# Side-chain changes in an antibody Fv against a glutathione S-transferase N-terminal domain-containing protein

Target, a glutathione S-transferase N-terminal domain-containing protein from Acidobacteriota: MANIKMYTTTWCGDCRSAKRFLRERGISYEEINIEEQEGAAEYVMSVNGGKRKVPTFEIDGRAFDLSPYDERKLRDELGLL

Starting Fv, with VH and VL each numbered sequentially: VH: QVQLQQSGADLVRPGASVKLSCTASGFTSTKNFFHWVKQRPEQGLEWIGRIYLGDGDTKYAPKFQDKATLTADTSSNTAYLQLSSLTSEDTAVYYCGRAHVINSWGQGTTLTVSS VL: DIVMTQSQKLMSTSVGDRVSITCKASQIVYFIVAWYQQKPGQSPKPLIYLASNRFTGVPDRFTGSGSGTDFTLTINNVQSDDLADYFCLQTFQDPNTFGAGTKLELK

Modelled complex:
């Protein structure tokens, strides 16, 4: 599995749902809080048409958001059944 | 792993139009950015623009805004670059690239504009 | 438009050396910079994204660093196969813009 980065905020329901999905499957990821890391919010906006959508995932240069959370989209993007 | 297959080389006359294609395969998601990039001998790489396959949203570099038209067919996972009013300045290799930070490149399409 | 400047057009090196290729943005681009390798007659190959992350399959002798406006691609233990052009790209702001490239040749 490629290295997964998840851009989040502290209080984010969709982020919690995505983390639960990954935790239940033992899938590791790097969490980046866009309120704490310089440039992270700007990156998230750059891949989301100027909008601060969280969670936003980055995998090997490819980015997608789950705002709102969508399990099927997450499965498809990760190549899971 | 995503593979990008571009249409074959083309030889066209000045004043004509051409439509180049780029088809993605080998991935689980069809919605992503496709970029088009021009490369002339000894002149490096120039970004033409991008299209998002999901909703068809396009962005163009100002110098290509009146030259290029980007379209897409989500069902076939194919992006298109149409170049109009061709001149010798349009002779180049054209690449497609995928994802916001280009993580995959097509093999290139050589376009020759000659009288 | 953000100009990406690669101040060295040509660099000569030897197998086993460490080489650093630089790229400077005319405006802040945070970390939203990628590096590509291109050999004659071939399409670009991805090396580094978001300033410091290697794309899948890229050898660990390639490293990227920098943020803001100043970026560096470092090749450790240069191999003969590393003879190529190297380009930076910013995708933070439209139009996206490439550096003019740095050609790496072996002595």
């Amino acid at each position: 599995m490629a290295n997964i980065k998840m851009y989040t905020t502290t209080w984010c329901g969709d982020c919690r749902s995505a983390k639960r999905f990954l935790r239940e499957r033992g899938i590791s990821y790097e969490e980046i809080n866009i309120e704490e890391q310089e440039g992270a919010a700007e990156y998230v906006m750059s891949v989301n048409g100027g909008k601060r959508k969280v969670p936003t995932f980055e995998i090997d240069g490819r980015a997608f958001d789950l705002s709102p959370y969508d399990e099927r989209k997450l499965r498809d993007e990760l190549g899971l059944l | 792993q995503v593979q990008l297959q571009q249409s074959g080389a083309d030889l066209v006359r000045p004043g004509a139009s051409v439509k180049l294609s780029c088809t993605a395969s080998g991935f689980t998601s069809t919605k992503n950015f496709f970029h088009w990039v021009k490369q002339r001998p000894e002149q490096g790489l120039e970004w033409i623009g991008r299209i998002y396959l999901g909703d068809g949203d396009t962005k163009y570099a100002p110098k290509f805004q009146d030259k290029a038209t980007l379209t897409a067919d989500t069902s076939s996972n194919t992006a298109y670059l149409q170049l109009s009013s061709l001149t010798s300045e349009d002779t180049a290799v054209y690449y497609c690239g995928r994802a916001h930070v280009i993580n995959s490149w097509g093999q290139g399409t050589t376009l020759t504009v000659s009288s | 438009d953000i100009v990406m400047t690669q101040s060295q057009k040509l660099m000569s090196t030897s197998v086993g050396d460490r080489v650093s290729i630089t790229c400077k943005a005319s405006q802040i681009v945070y970390f939203i910079v990628a590096w590509y390798q291109q050999k004659p007659g071939q399409s670009p190959k991805p090396l580094i994204y978001l300033a410091s992350n290697r794309f899948t399959g890229v050898p660990d002798r390639f490293t990227g660093s920098g943020s803001g406006t100043d970026f560096t691609l470092t090749i450790n233990n240069v191999q003969s196969d590393d003879l190529a052009d190297y380009f930076c790209l910013q995708t933070f702001q439209d139009p996206n813009t490439f550096g003019a490239g740095t050609k790496l040749e072996l002595k």

Every structure and binding verdict here came from computation rather than from experiment.

## Trial 1: VL F92L

With VL F92L, recognition of the target was predicted to improve, and the mutant became the template, the design on which further mutations were made. In CDR-L3, F92 had only grazed target E42 and S46, both on one helix. L92 packed against E42, and VL Y30 gained contact with target E38. The smaller, branched side chain probably fitted this surface better than the flat ring.

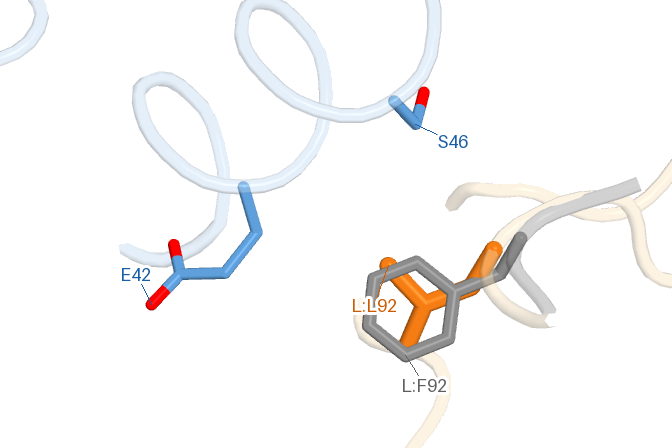
VL F92L near target E42 and S46, with the old side chain in gray, the new one in orange and target residues in blue. The close-ups each come from a single predicted structure, whose polar contacts are dashed; the text goes by what most predictions agree on, which may be fewer bonds.

## Trial 2: VL F31L

Taken on its own, VL F31L strongly disfavored predicted binding and was discarded. In CDR-L1, F31 had lain against target G39, A40 and Y43, where a loop meets a helix. Glycine and alanine leave room for a broad ring to approach the backbone, which leucine may have been unable to exploit. The mutant could not be placed reliably on the target, so its contacts were unknown.

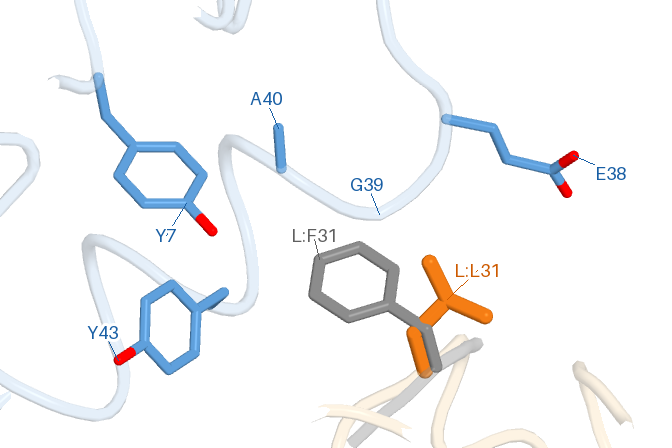
VL F31L with target Y7, E38, G39, A40 and Y43.

## Trial 3: VL Y30H

It seemed that VL Y30H left predicted affinity lower, so the template was unchanged. Y30, also in CDR-L1, had packed against target E38, G39 and E42. Histidine kept the last two but lost E38, suggesting that its shorter ring covered too little of the loop.

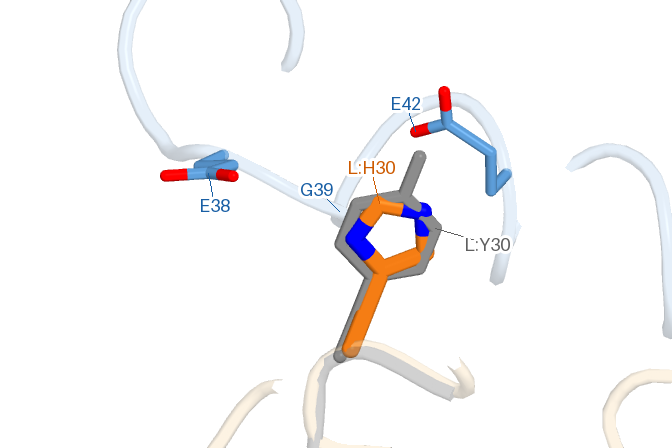
VL Y30H with target E38, G39 and E42.

## Trial 4: VH S29I

When VH S29I was made, predicted recognition continued essentially unaltered, and the template kept serine. S29 in CDR-H1 had both packed against and hydrogen-bonded to target E77, a helix residue. Isoleucine, lacking a hydroxyl, retained only the packing. Either the bond was worth little or the larger nonpolar surface made up for it.

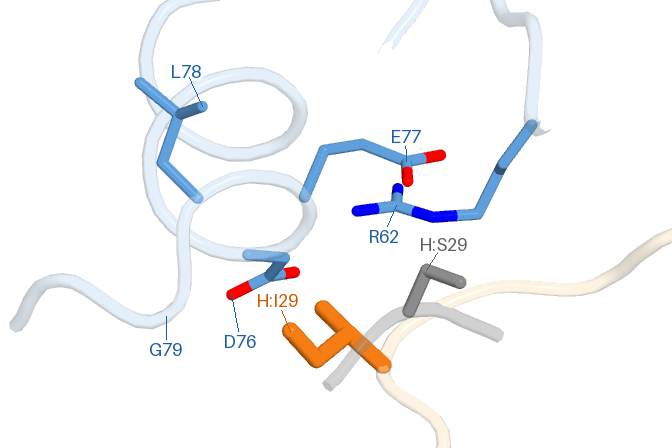
VH S29I with target E77 and the nearby R62, D76, L78 and G79.

## Trial 5: VH K31S

By itself, VH K31S appeared to favor binding in the model and was carried forward. K31 in CDR-H1 had made no lasting contact, whereas S31 hydrogen-bonded to target E77. VH F27 also gained packing against E77, and VH V101 against target G61. Lysine might seem the natural partner for a glutamate, but a short polar side chain apparently let the surrounding loops settle closer.

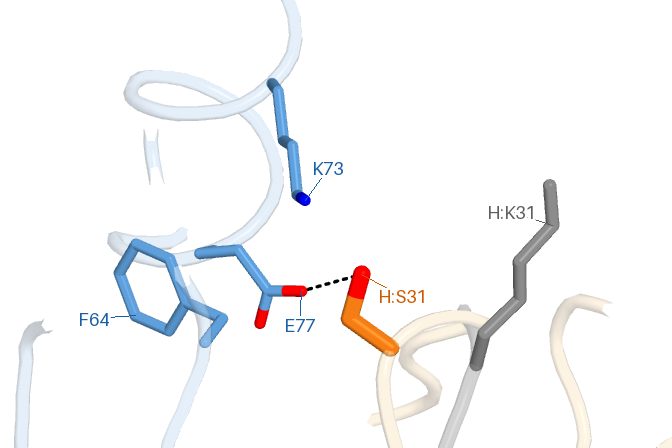
VH K31S with target F64, K73 and E77.

## Trial 6: VH N103S

VH N103S seemed to lower the computed affinity and was not kept. The amide of N103, in CDR-H3, had hydrogen-bonded to the backbone of target D60, in a loop between strands. Serine made only glancing contact with D60. It can form hydrogen bonds too, but was probably too short to make this one.

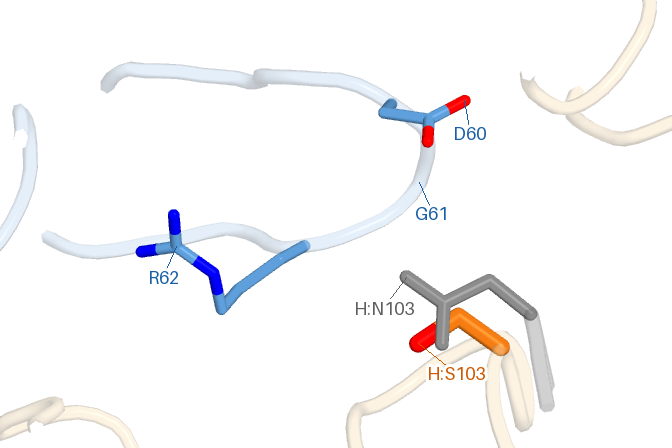
VH N103S with target D60, G61 and R62.

## Trial 7: VH S31G

Once VH S31G was introduced, predicted recognition deteriorated, and serine stayed. Glycine gave up the hydrogen bond to target E77 and had no persistent contact of its own. VH T30 picked up a bond to E77, but VH A99 lost its packing against target R62. Removing the side chain may have loosened CDR-H1 and disturbed the neighboring contacts.

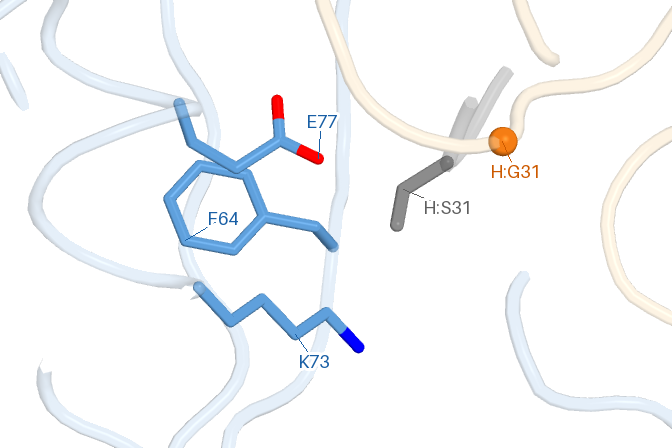
VH S31G with target F64, K73 and E77.

## Trial 8: VH N103Q

In isolation, VH N103Q was predicted to disfavor binding, and the template retained asparagine. Glutamine still hydrogen-bonded to the backbone of target D60, so the contacts did not explain the decline. Its extra methylene may have made the same bond more costly to form. Together with the serine result, this suggested a narrow preference for side-chain length.

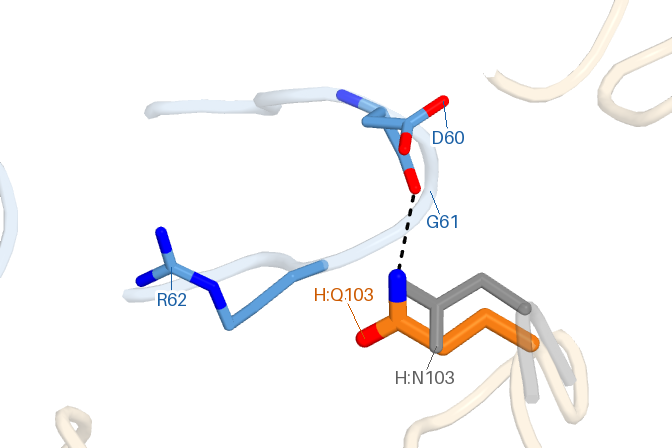
VH N103Q with target D60, G61 and R62.

## Trial 9: VL L50M

VL L50M left the expected affinity lower and was set aside. L50 in CDR-L2 had packed between target Y43 on a helix and E58 on a strand, and methionine touched the same residues. The contacts offered no explanation, although a flexible, unbranched chain may have filled the space less snugly than leucine.

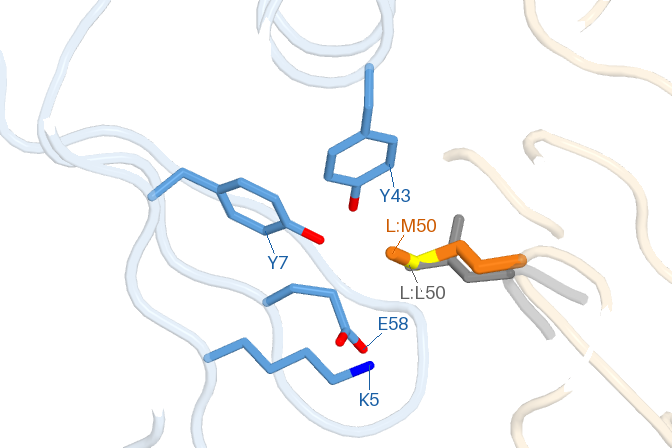
VL L50M with target K5, Y7, Y43 and E58.

## Trial 10: VL L92F

With the reversion VL L92F, modelled recognition deteriorated, so leucine remained. Both side chains packed against target E42 in this background. The difference lay at VL Y30, which lost its packing against target E38 and a hydrogen bond that it had by now formed to E42. In agreement with trial 1, position 92 seemed to act largely through the positioning of that tyrosine.

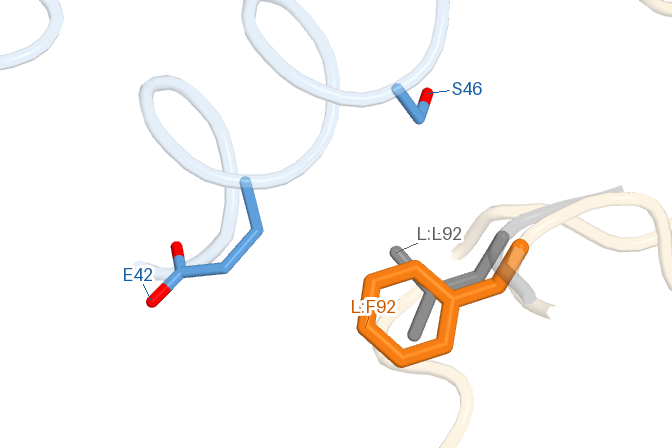
VL L92F with target E42 and S46.

## Trial 11: VH N32D

As a single change, VH N32D favored predicted binding and joined the template. N32 in CDR-H1 had only brushed target R62, a strand residue, whereas D32 packed against it. A negative charge plausibly suited the arginine, though no salt bridge was seen. VH V101 gained a backbone-to-backbone hydrogen bond with target G61, and VL Y49 a bond to the backbone of target D60. These gains apparently outweighed the loss of the bond between VH S31 and target E77.

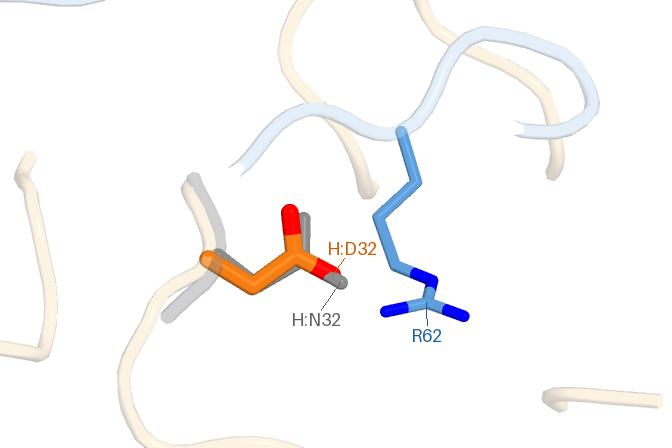
VH N32D with target R62.

## Trial 12: VL Y30S

It seemed that VL Y30S left predicted affinity far lower, and it was dropped. Tyrosine had packed along target E38, G39 and E42 and hydrogen-bonded to E42, while serine scarcely reached G39 and E42. A hydroxyl without the ring to carry it was evidently a poor substitute. The milder decline with histidine in trial 3 also fitted a need for a large aromatic side chain.

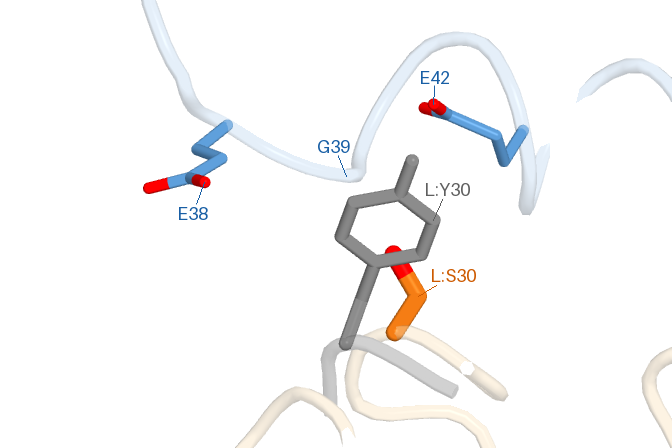
VL Y30S with target E38, G39 and E42.

## Trial 13: VH D55N

After VH D55N, predicted recognition stayed about the same, and the template was left as it was. Neither side chain at this CDR-H2 position made sustained contact with the target. The charge was probably too far from the interface to matter.

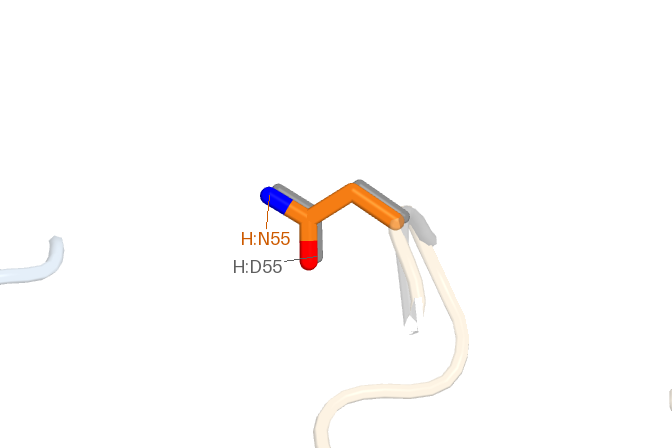
VH D55N, with no target residue close enough to be drawn.

## Trial 14: VL F31L

Tried again on the current template, VL F31L disfavored predicted binding, though less severely than in trial 2, and was not adopted. Leucine lost the packing that phenylalanine had made against target G39, A40 and Y43, and merely skimmed target Q37. This supported the inference that the patch called for a flat ring, and that hydrophobicity alone was insufficient.

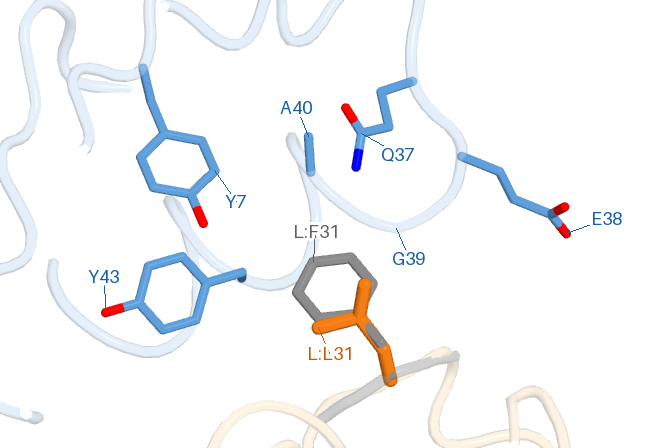
VL F31L with target Y7, Q37, E38, G39, A40 and Y43.

## Trial 15: VH S31E

VH S31E appeared to reduce the computed affinity, so the template kept serine. By this stage S31 only lightly touched target A63, F64, K73 and E77. Glutamate packed against K73 and formed a salt bridge with it, but VH V101 lost its packing against target G61. The longer side chain may have shifted the loops or been repelled by target E77. A new salt bridge did not guarantee a better interface.

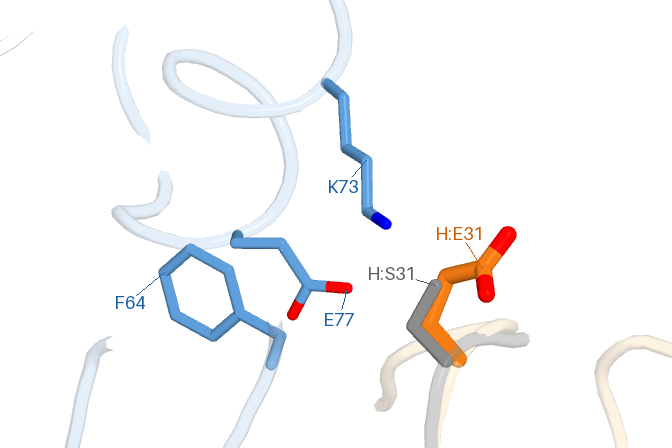
VH S31E with target F64, K73 and E77.

## The final design and the target's preferences

The best design combined VL F92L, VH K31S and VH N32D. It was predicted to bind far better than the starting Fv, with a confidently modelled interface.

Final sequence: VH: QVQLQQSGADLVRPGASVKLSCTASGFTSTSDFFHWVKQRPEQGLEWIGRIYLGDGDTKYAPKFQDKATLTADTSSNTAYLQLSSLTSEDTAVYYCGRAHVINSWGQGTTLTVSS VL: DIVMTQSQKLMSTSVGDRVSITCKASQIVYFIVAWYQQKPGQSPKPLIYLASNRFTGVPDRFTGSGSGTDFTLTINNVQSDDLADYFCLQTLQDPNTFGAGTKLELK

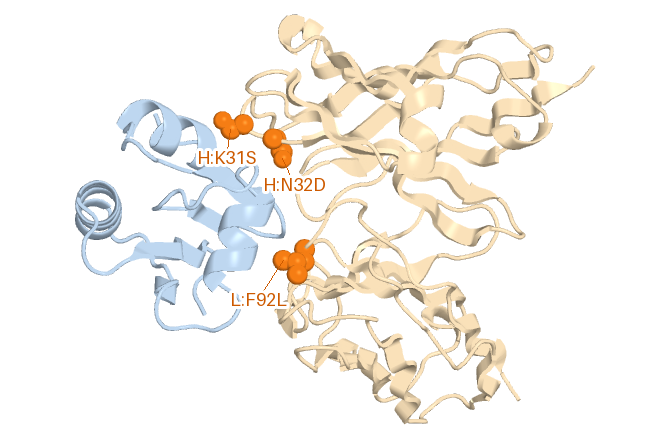
The whole final complex, with the target in pale blue, the Fv in pale orange and the side chains that differ from the start as orange spheres.

Along the target surface from E38 to Y43, the predictions favored aromatic rings in CDR-L1: tyrosine at VL 30 and phenylalanine at VL 31. Leucine was preferred to phenylalanine at VL 92, beside target E42, and to methionine at VL 50, between target Y43 and E58.

Around target D60, G61 and R62, they favored asparagine at VH 103 for a backbone hydrogen bond and aspartate at VH 32 beside the arginine. Serine was the best residue tried at VH 31, even though its own bond to target E77 did not persist. VH 29 and VH 55 each tolerated the substitution tested.

Other positions supported the modelled interface without being varied. VH H100 engaged target S46 and V47, VH V101 met G61, and VH F27 and A99 packed against R62. VL I32 lay on target Y43, VL N53 bonded to K5, and VL Y49, F55 and T56 gathered around D60.

The predictions argued against shrinking the CDR-L1 aromatics, changing the length of VH N103, or placing glycine or a long charged side chain at VH 31. They favored side chains that fitted their own site while letting neighboring residues keep or gain contact with the target.